# Edits to a minibinder against a BrnT family toxin

The target was a BrnT family toxin from Pseudomonadota.

Target sequence: MRLNWDEAKRQINLAKHGLDFVHSLEVLDSRFRWDISVIRNGEQRILSMSYAMGFLAVLTVVHTQRDSSYRVISFRCASTAEREAYLVWIENECNEP

Starting binder sequence: MVEKLRKVLKGLSEEDQDEIVRFALSLKKRSPSMSNKEIVREVKIYAKKRGLSKEVFRALIGFVAQ

Structure prediction before any mutation:
């Protein structure tokens, strides 16, 4: 699956979070990826979370799927709540609660 | 990726680091024939047996995931 993004958003994200969209496949291709669907301004978005070994942290990628590609909107460290929920999900052996 | 895993393990003795790295490599080698549930279960059992932190647990999952 290919990555797409708005270049201006990539630069804003890099300045704000220190993470480059080009590395977001470490989350998106993770065998232990956990996805949550959310609605923002009437538009569906997906938050994908995984521990990323290259970053030694739980990371979150905000994206939409379009055709057979990811449209990356944001790439950041998981919030405290997101990290805790992800850990619970992993500890429950990838079962939904 | 072994180097990244060792960074997480730096608080442990060299002997413990070596043992954990050997476990991680063995599990990763077996992982293509294992379900995600089986992998997590094996890491949970190992982490409990060794008294490993949640940080190390997450890193082991991340190591196998790649």
């Amino acid at each position: 699956m290919r990555l797409n993004w708005d270049e201006a958003k990539r630069q804003i994200n890099l300045a704000k979070h220190g993470l480059d969209f080009v590395h977001s496949l470490e989350v998106l291709d993770s065998r232990f990826r956990w996805d949550i669907s959310v609605i923002r301004n009437g538009e569906q978005r997906i938050l994908s979370m995984s521990y990323a070994m290259g970053f030694l942290a739980v990371l979150t990628v905000v994206h939409t799927q379009r055709d057979s590609s990811y449209r990356v909107i944001s790439f950041r460290c998981a919030s405290t709540a997101e990290r805790e929920a992800y850990l619970v999900w992993i500890e429950n052996e990838c079962n939904e609660p | 990726m072994v180097e990244k895993l060792r960074k997480v393990l730096k608080g442990l003795s060299e002997e413990d680091q070596d043992e954990i790295v050997r476990f991680a490599l063995s599990l990763k080698k077996r992982s293509p024939s294992m379900s995600n549930k089986e992998i997590v279960r094996e890491v949970k059992i190992y982490a409990k047996k060794r008294g490993l932190s949640k940080e190390v647990f997450r890193a082991l999952i991340g190591f196998v995931a790649q």

All structures here were modelled, so every effect on binding is a prediction rather than a measurement.

## S31A

S31A ranked higher than the starting design and became the parent sequence. At this position in the binder's second helix, both serine and alanine hydrogen-bonded to target Arg31 through the backbone, so the hydroxyl was dispensable. Alanine's preference for helices may have steadied this segment. Elsewhere, binder Arg58 and Ile61 gained contacts with target Tyr51, while the first helix lost some packing.

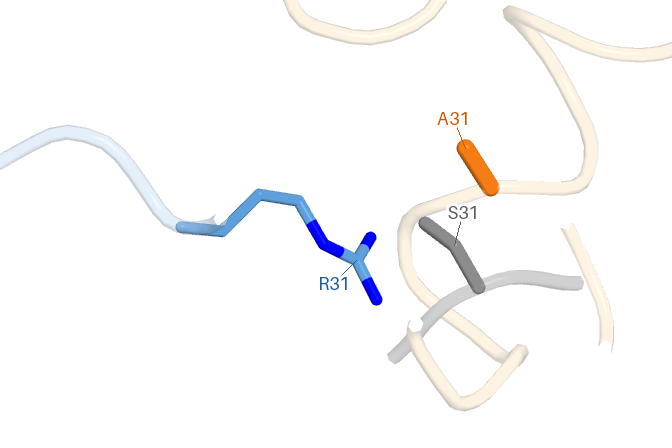
S31A beside target Arg31, with the old side chain in gray, the new one in orange and target residues in blue. In every panel, a dashed line is a polar contact in that particular model; a bond that most other predictions lack is treated as absent in the text.

## I45T

With I45T, computed binding went down. Neither residue at this site in the binder's third helix made lasting contact with the target. Threonine is smaller and more polar than isoleucine and may have supported the helix less well. Binder Arg58 and Ile61 also lost their new contacts with target Tyr51.

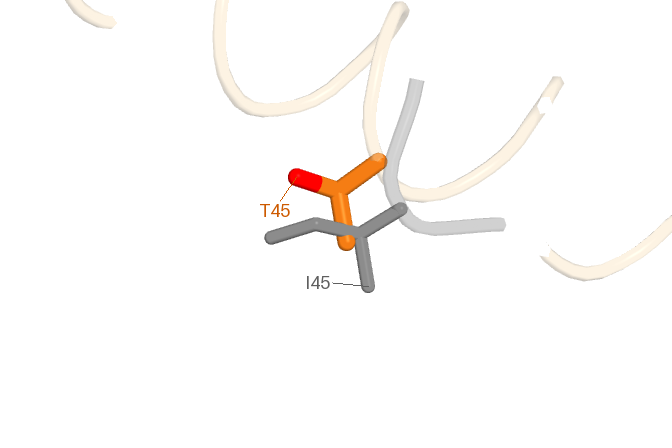
I45T, with no target residue near enough to be drawn.

## G62K

The G62K mutant was far less likely to bind, by the model. Gly62, in the binder's fourth helix, had only grazed target Tyr51 and Leu56, and with lysine there the complex could not be modelled reliably. The helix probably lay too close to this surface to admit a long, charged side chain.

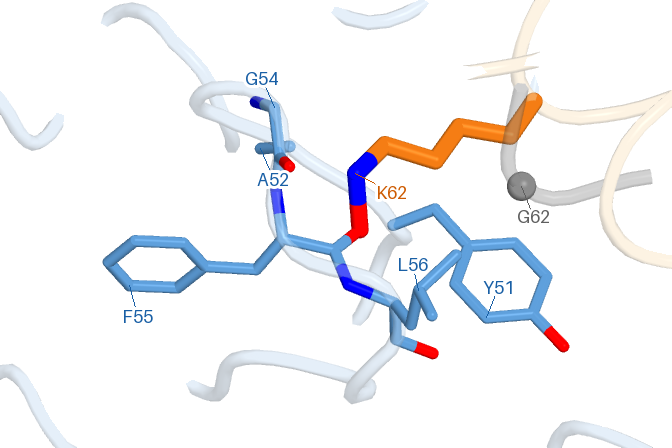
G62K with target Tyr51, Ala52, Gly54, Phe55 and Leu56.

## K29R + Q66N

K29R + Q66N was predicted to be neutral, and the parent sequence stayed. Binder position 29 made no consistent target contact with either side chain. The terminal Gln66 had hydrogen-bonded to the backbone of target Met53, Gly54 and Phe55, whereas in a shifted pose the shorter Asn66 bonded to the backbone of target Asp29. The original bonds thus appeared replaceable.

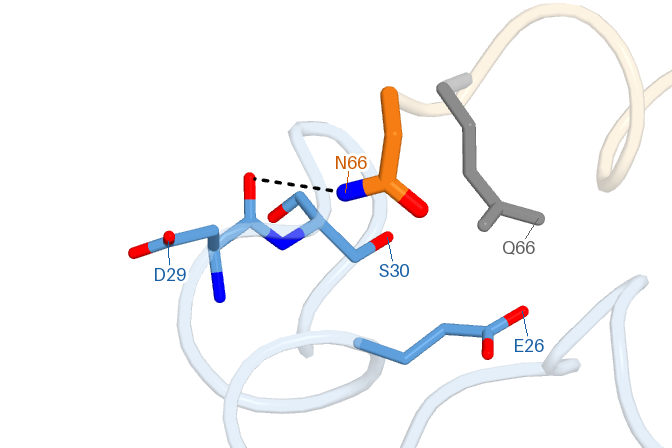
Q66N near target Glu26, Asp29 and Ser30, with the old binder superimposed on the new pose.

## S35N

S35N was predicted to bind much more weakly. In the loop before the binder's third helix, serine and asparagine alike only brushed target Arg31, so direct contacts did not explain the drop. Serine often caps the start of a helix, and asparagine may have done so with a different geometry, disturbing the neighbouring interface residues.

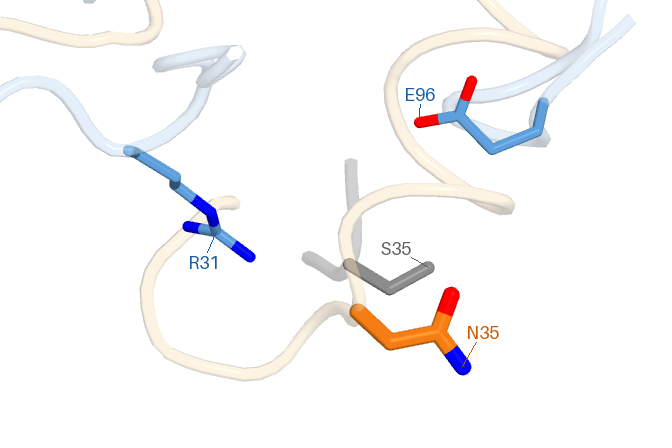
S35N with target Arg31 and Glu96.

## L5Q + R58M

L5Q + R58M left computed binding about level and was not kept. Position 5, in the binder's first helix, had only marginal contact before and after. In the fourth helix, Arg58 had rested on target Leu87 but sat near the similarly charged target Arg83. Methionine removed that charge and lay against target Tyr51, Val58 and Leu87. Any benefit may have been offset by L5Q, but the pair could not separate the effects.

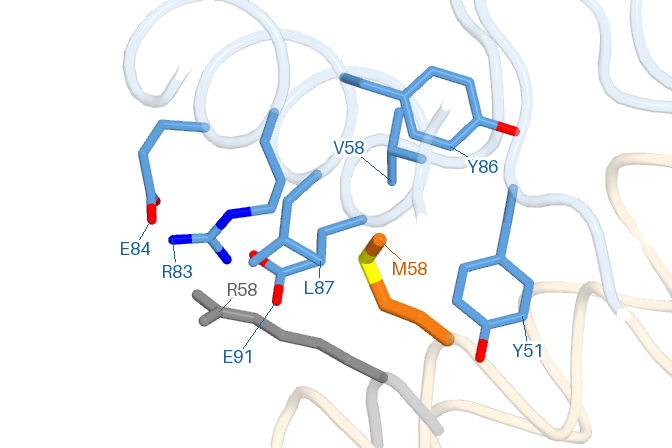
R58M among target Tyr51, Val58, Arg83, Tyr86 and Leu87.

## I39L + A59V

The I39L + A59V mutant ranked lower than the parent sequence. Leu39, in the binder's third helix, met target Phe32 as isoleucine had. Val59, in the fourth, pressed against target Leu56, which alanine had scarcely reached. A poorer fit at either site, or valine's weaker helix preference, could have outweighed the added contact.

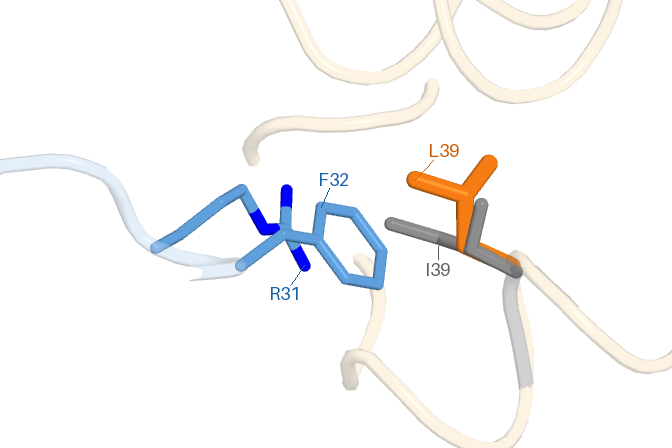
I39L next to target Arg31 and Phe32.

## R58L

R58L was predicted to bind much more tightly and became the parent sequence. Binder Arg58 had made a backbone hydrogen bond to target Tyr51 and touched Leu87, but had held a positive charge near target Arg83. Leucine nestled against target Tyr51, Tyr86 and Leu87, and the pose shifted. A compact hydrophobic side chain probably suited this nonpolar patch while relieving the repulsion. Methionine had also removed the charge, with no net gain, so either shape mattered too or L5Q had masked its effect.

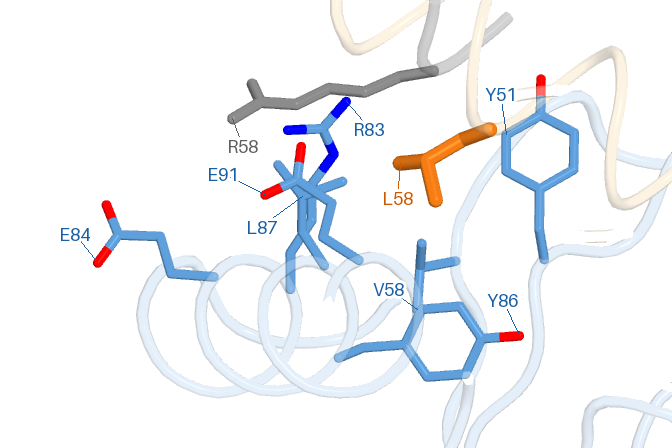
R58L among target Tyr51, Val58, Arg83, Tyr86 and Leu87.

## R41Q + F57Y

R41Q + F57Y was predicted to be deleterious. In the binder's third helix, Gln41 reduced a salt bridge with target Glu93 to a hydrogen bond. In the fourth, Tyr57 kept phenylalanine's contacts with target Leu87, Ile90 and Glu91, but brought a hydroxyl to a largely hydrophobic site. Either edit could have caused the loss.

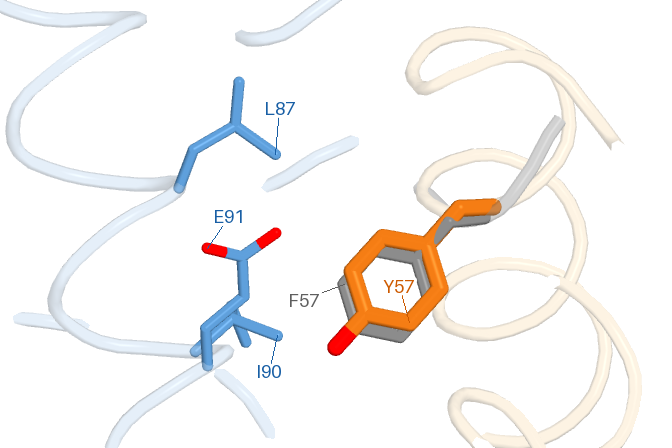
F57Y against target Leu87, Ile90 and Glu91.

## L5E

Computed binding fell with L5E. Binder Leu5 had hardly touched target Met53, and glutamate made fuller contact, but placed a charge against a nonpolar side chain. Losing leucine may also have loosened the binder's own core. Farther away, binder Lys44 lost its salt bridge to target Glu93.

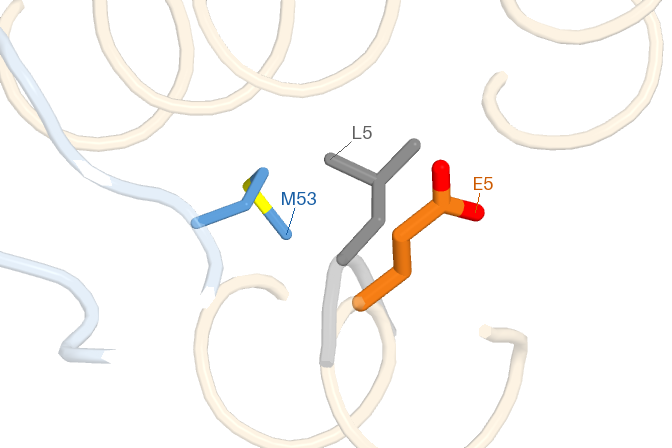
L5E beside target Met53.

## K10S

K10S ranked level with the parent sequence and was not adopted. Neither lysine nor serine engaged the target from this site in the binder's first helix, and contacts elsewhere held, consistent with a tolerant position outside the interface.

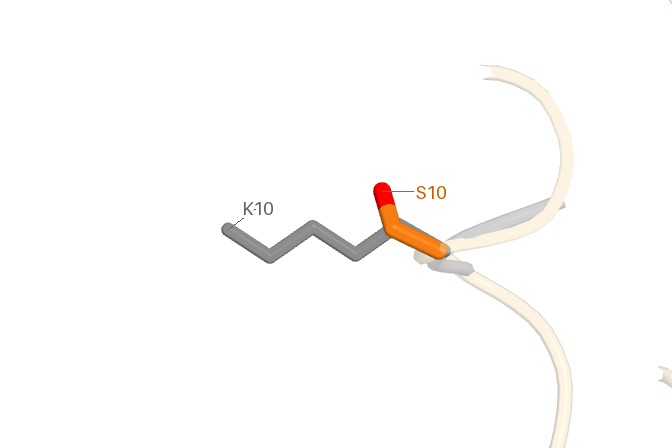
K10S, with no target residue in drawing range.

## K54F

The model made K54F less likely to bind. Lys54, in the binder's fourth helix, had lain along target Leu87 and Glu91 and formed a salt bridge with the glutamate. Phenylalanine kept only the Leu87 contact. Lysine probably suited this boundary because it offered both a nonpolar stem and a charged tip.

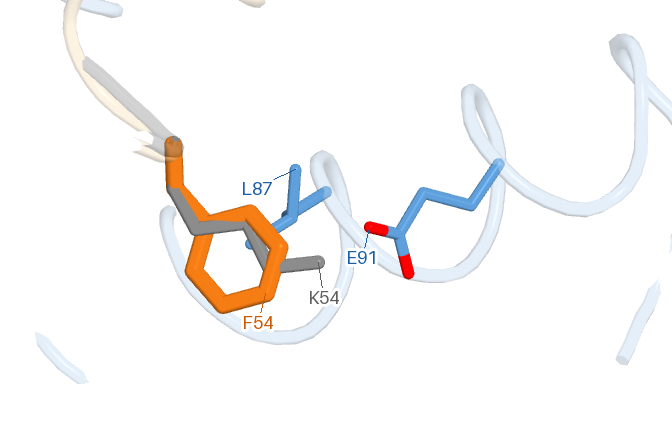
K54F with target Leu87 and Glu91.

## Q66D

Q66D made little difference to computed binding and was left behind. Binder Gln66, which by now rested on target Met53, gave way to an aspartate near target Glu26. Neither the lost packing nor the like charges appeared costly, perhaps because the chain end could move freely.

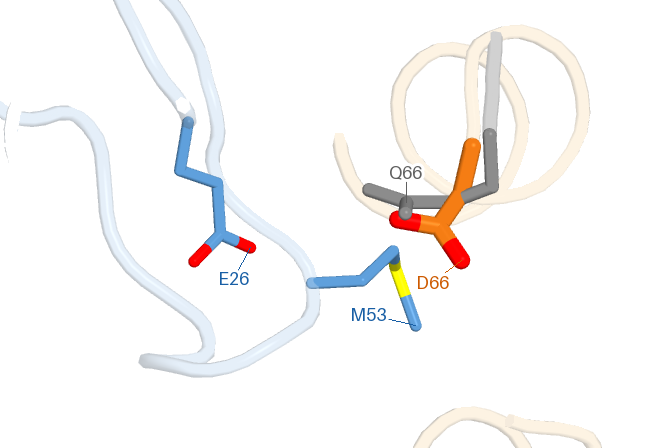
Q66D near target Glu26 and Met53.

## Q66A

Q66A was predicted to be neutral, so glutamine stayed. Alanine still touched target Met53 despite having no amide. Together with the asparagine and aspartate mutants, this suggested that the binder's last side chain contributed little.

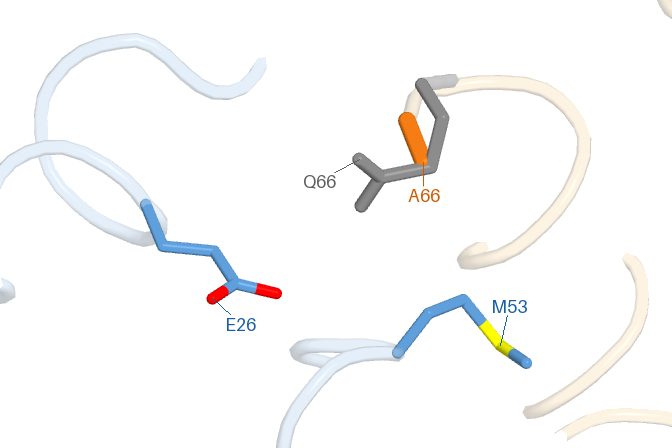
Q66A near target Glu26 and Met53.

## V43I + A65G

Computed binding went up with V43I + A65G, and both edits entered the parent sequence. Position 43, in the binder's third helix, had no persistent target contact, though isoleucine may have filled the binder's interior better. At the end of the fourth helix, Ala65 had leaned on target Arg31 and Phe32. Glycine instead formed a backbone-to-backbone hydrogen bond with Arg31, possibly by allowing a closer approach, while binder Asn36 lost its bond to that residue's backbone. Neither edit was tested alone.

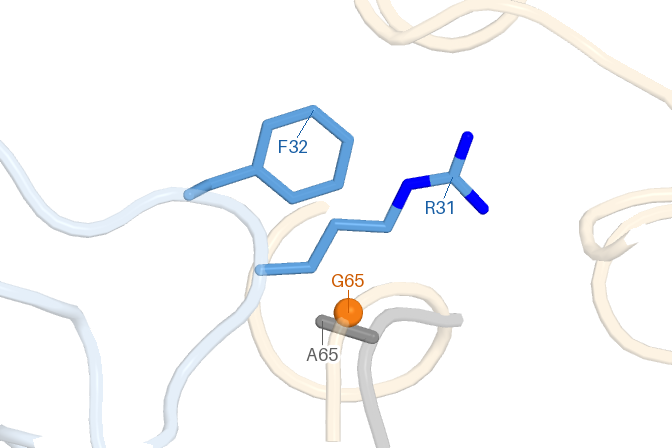
A65G with target Arg31 and Phe32.

## L58W

L58W ranked far lower than the parent sequence. Tryptophan kept leucine's contacts with target Tyr51, Tyr86 and Leu87 and also reached Ile90, but binder Lys4 and Lys7 came away from target Leu56. The large ring probably overfilled the site and disturbed how the rest of the binder sat.

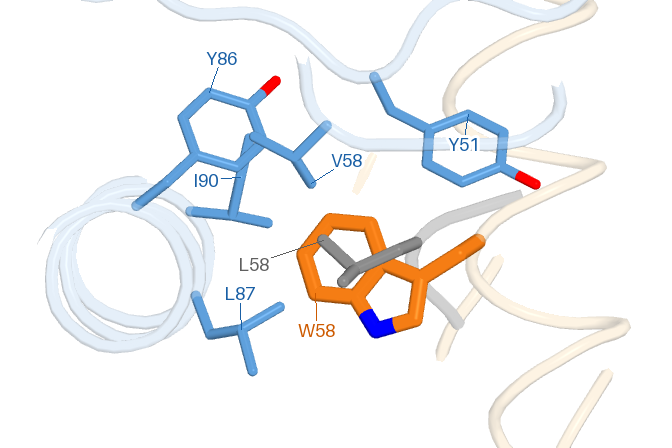
L58W among target Tyr51, Val58, Tyr86, Leu87 and Ile90.

## R41K

With R41K, computed binding was essentially unchanged, and arginine was retained. Binder Lys41 still lay against target Glu93 but no longer formed the salt bridge. That bridge therefore seemed dispensable, at least while a positive charge remained nearby.

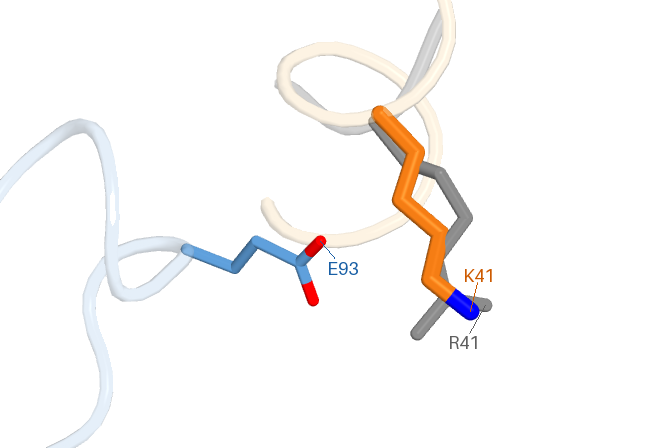
R41K beside target Glu93.

## The best design and what the target wants

The best design carried S31A, V43I, R58L and A65G. It ranked far higher than the starting design, and its interface was modelled with confidence.

Best binder sequence: MVEKLRKVLKGLSEEDQDEIVRFALSLKKRAPSMSNKEIVREIKIYAKKRGLSKEVFLALIGFVGQ

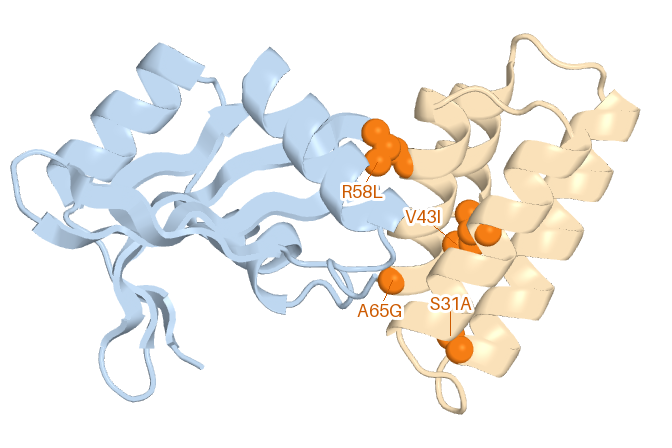
The whole complex, with the target in pale blue, the binder in pale orange and side chains that differ from the start as orange spheres.

The predictions favored well-fitted hydrophobic side chains at the centre of the interface. The clearest case was binder position 58, against target Tyr51, Tyr86 and Leu87, where leucine did much better than charged arginine or bulky tryptophan. Binder Ile39, Val40, Phe57 and Ile61 together covered target Phe32, Leu87 and Ile90, although none was varied alone. The binder's first helix lay against target Met53 and Leu56.

Along the acidic edge formed by target Glu91 and Glu93, the predictions favored positive side chains: lysine at binder position 54 and either arginine or lysine at 41, with the unedited Lys44 adding a salt bridge. Target Arg31 was held largely by backbone hydrogen bonds from binder positions 31, 34 and 65. Alanine was preferred to serine at 31, and glycine at 65 was favored in combination with Ile43.

The modelled results argued for keeping binder Gly62 and Ser35, and against glutamate at position 5 or threonine at 45, although all four sites had little or no target contact. Positions 10 and 66 tolerated the changes tried. Added contact alone was a poor guide, since mutants with Glu5, Val59 or Trp58 each touched more of the target at the edited site and still ranked lower.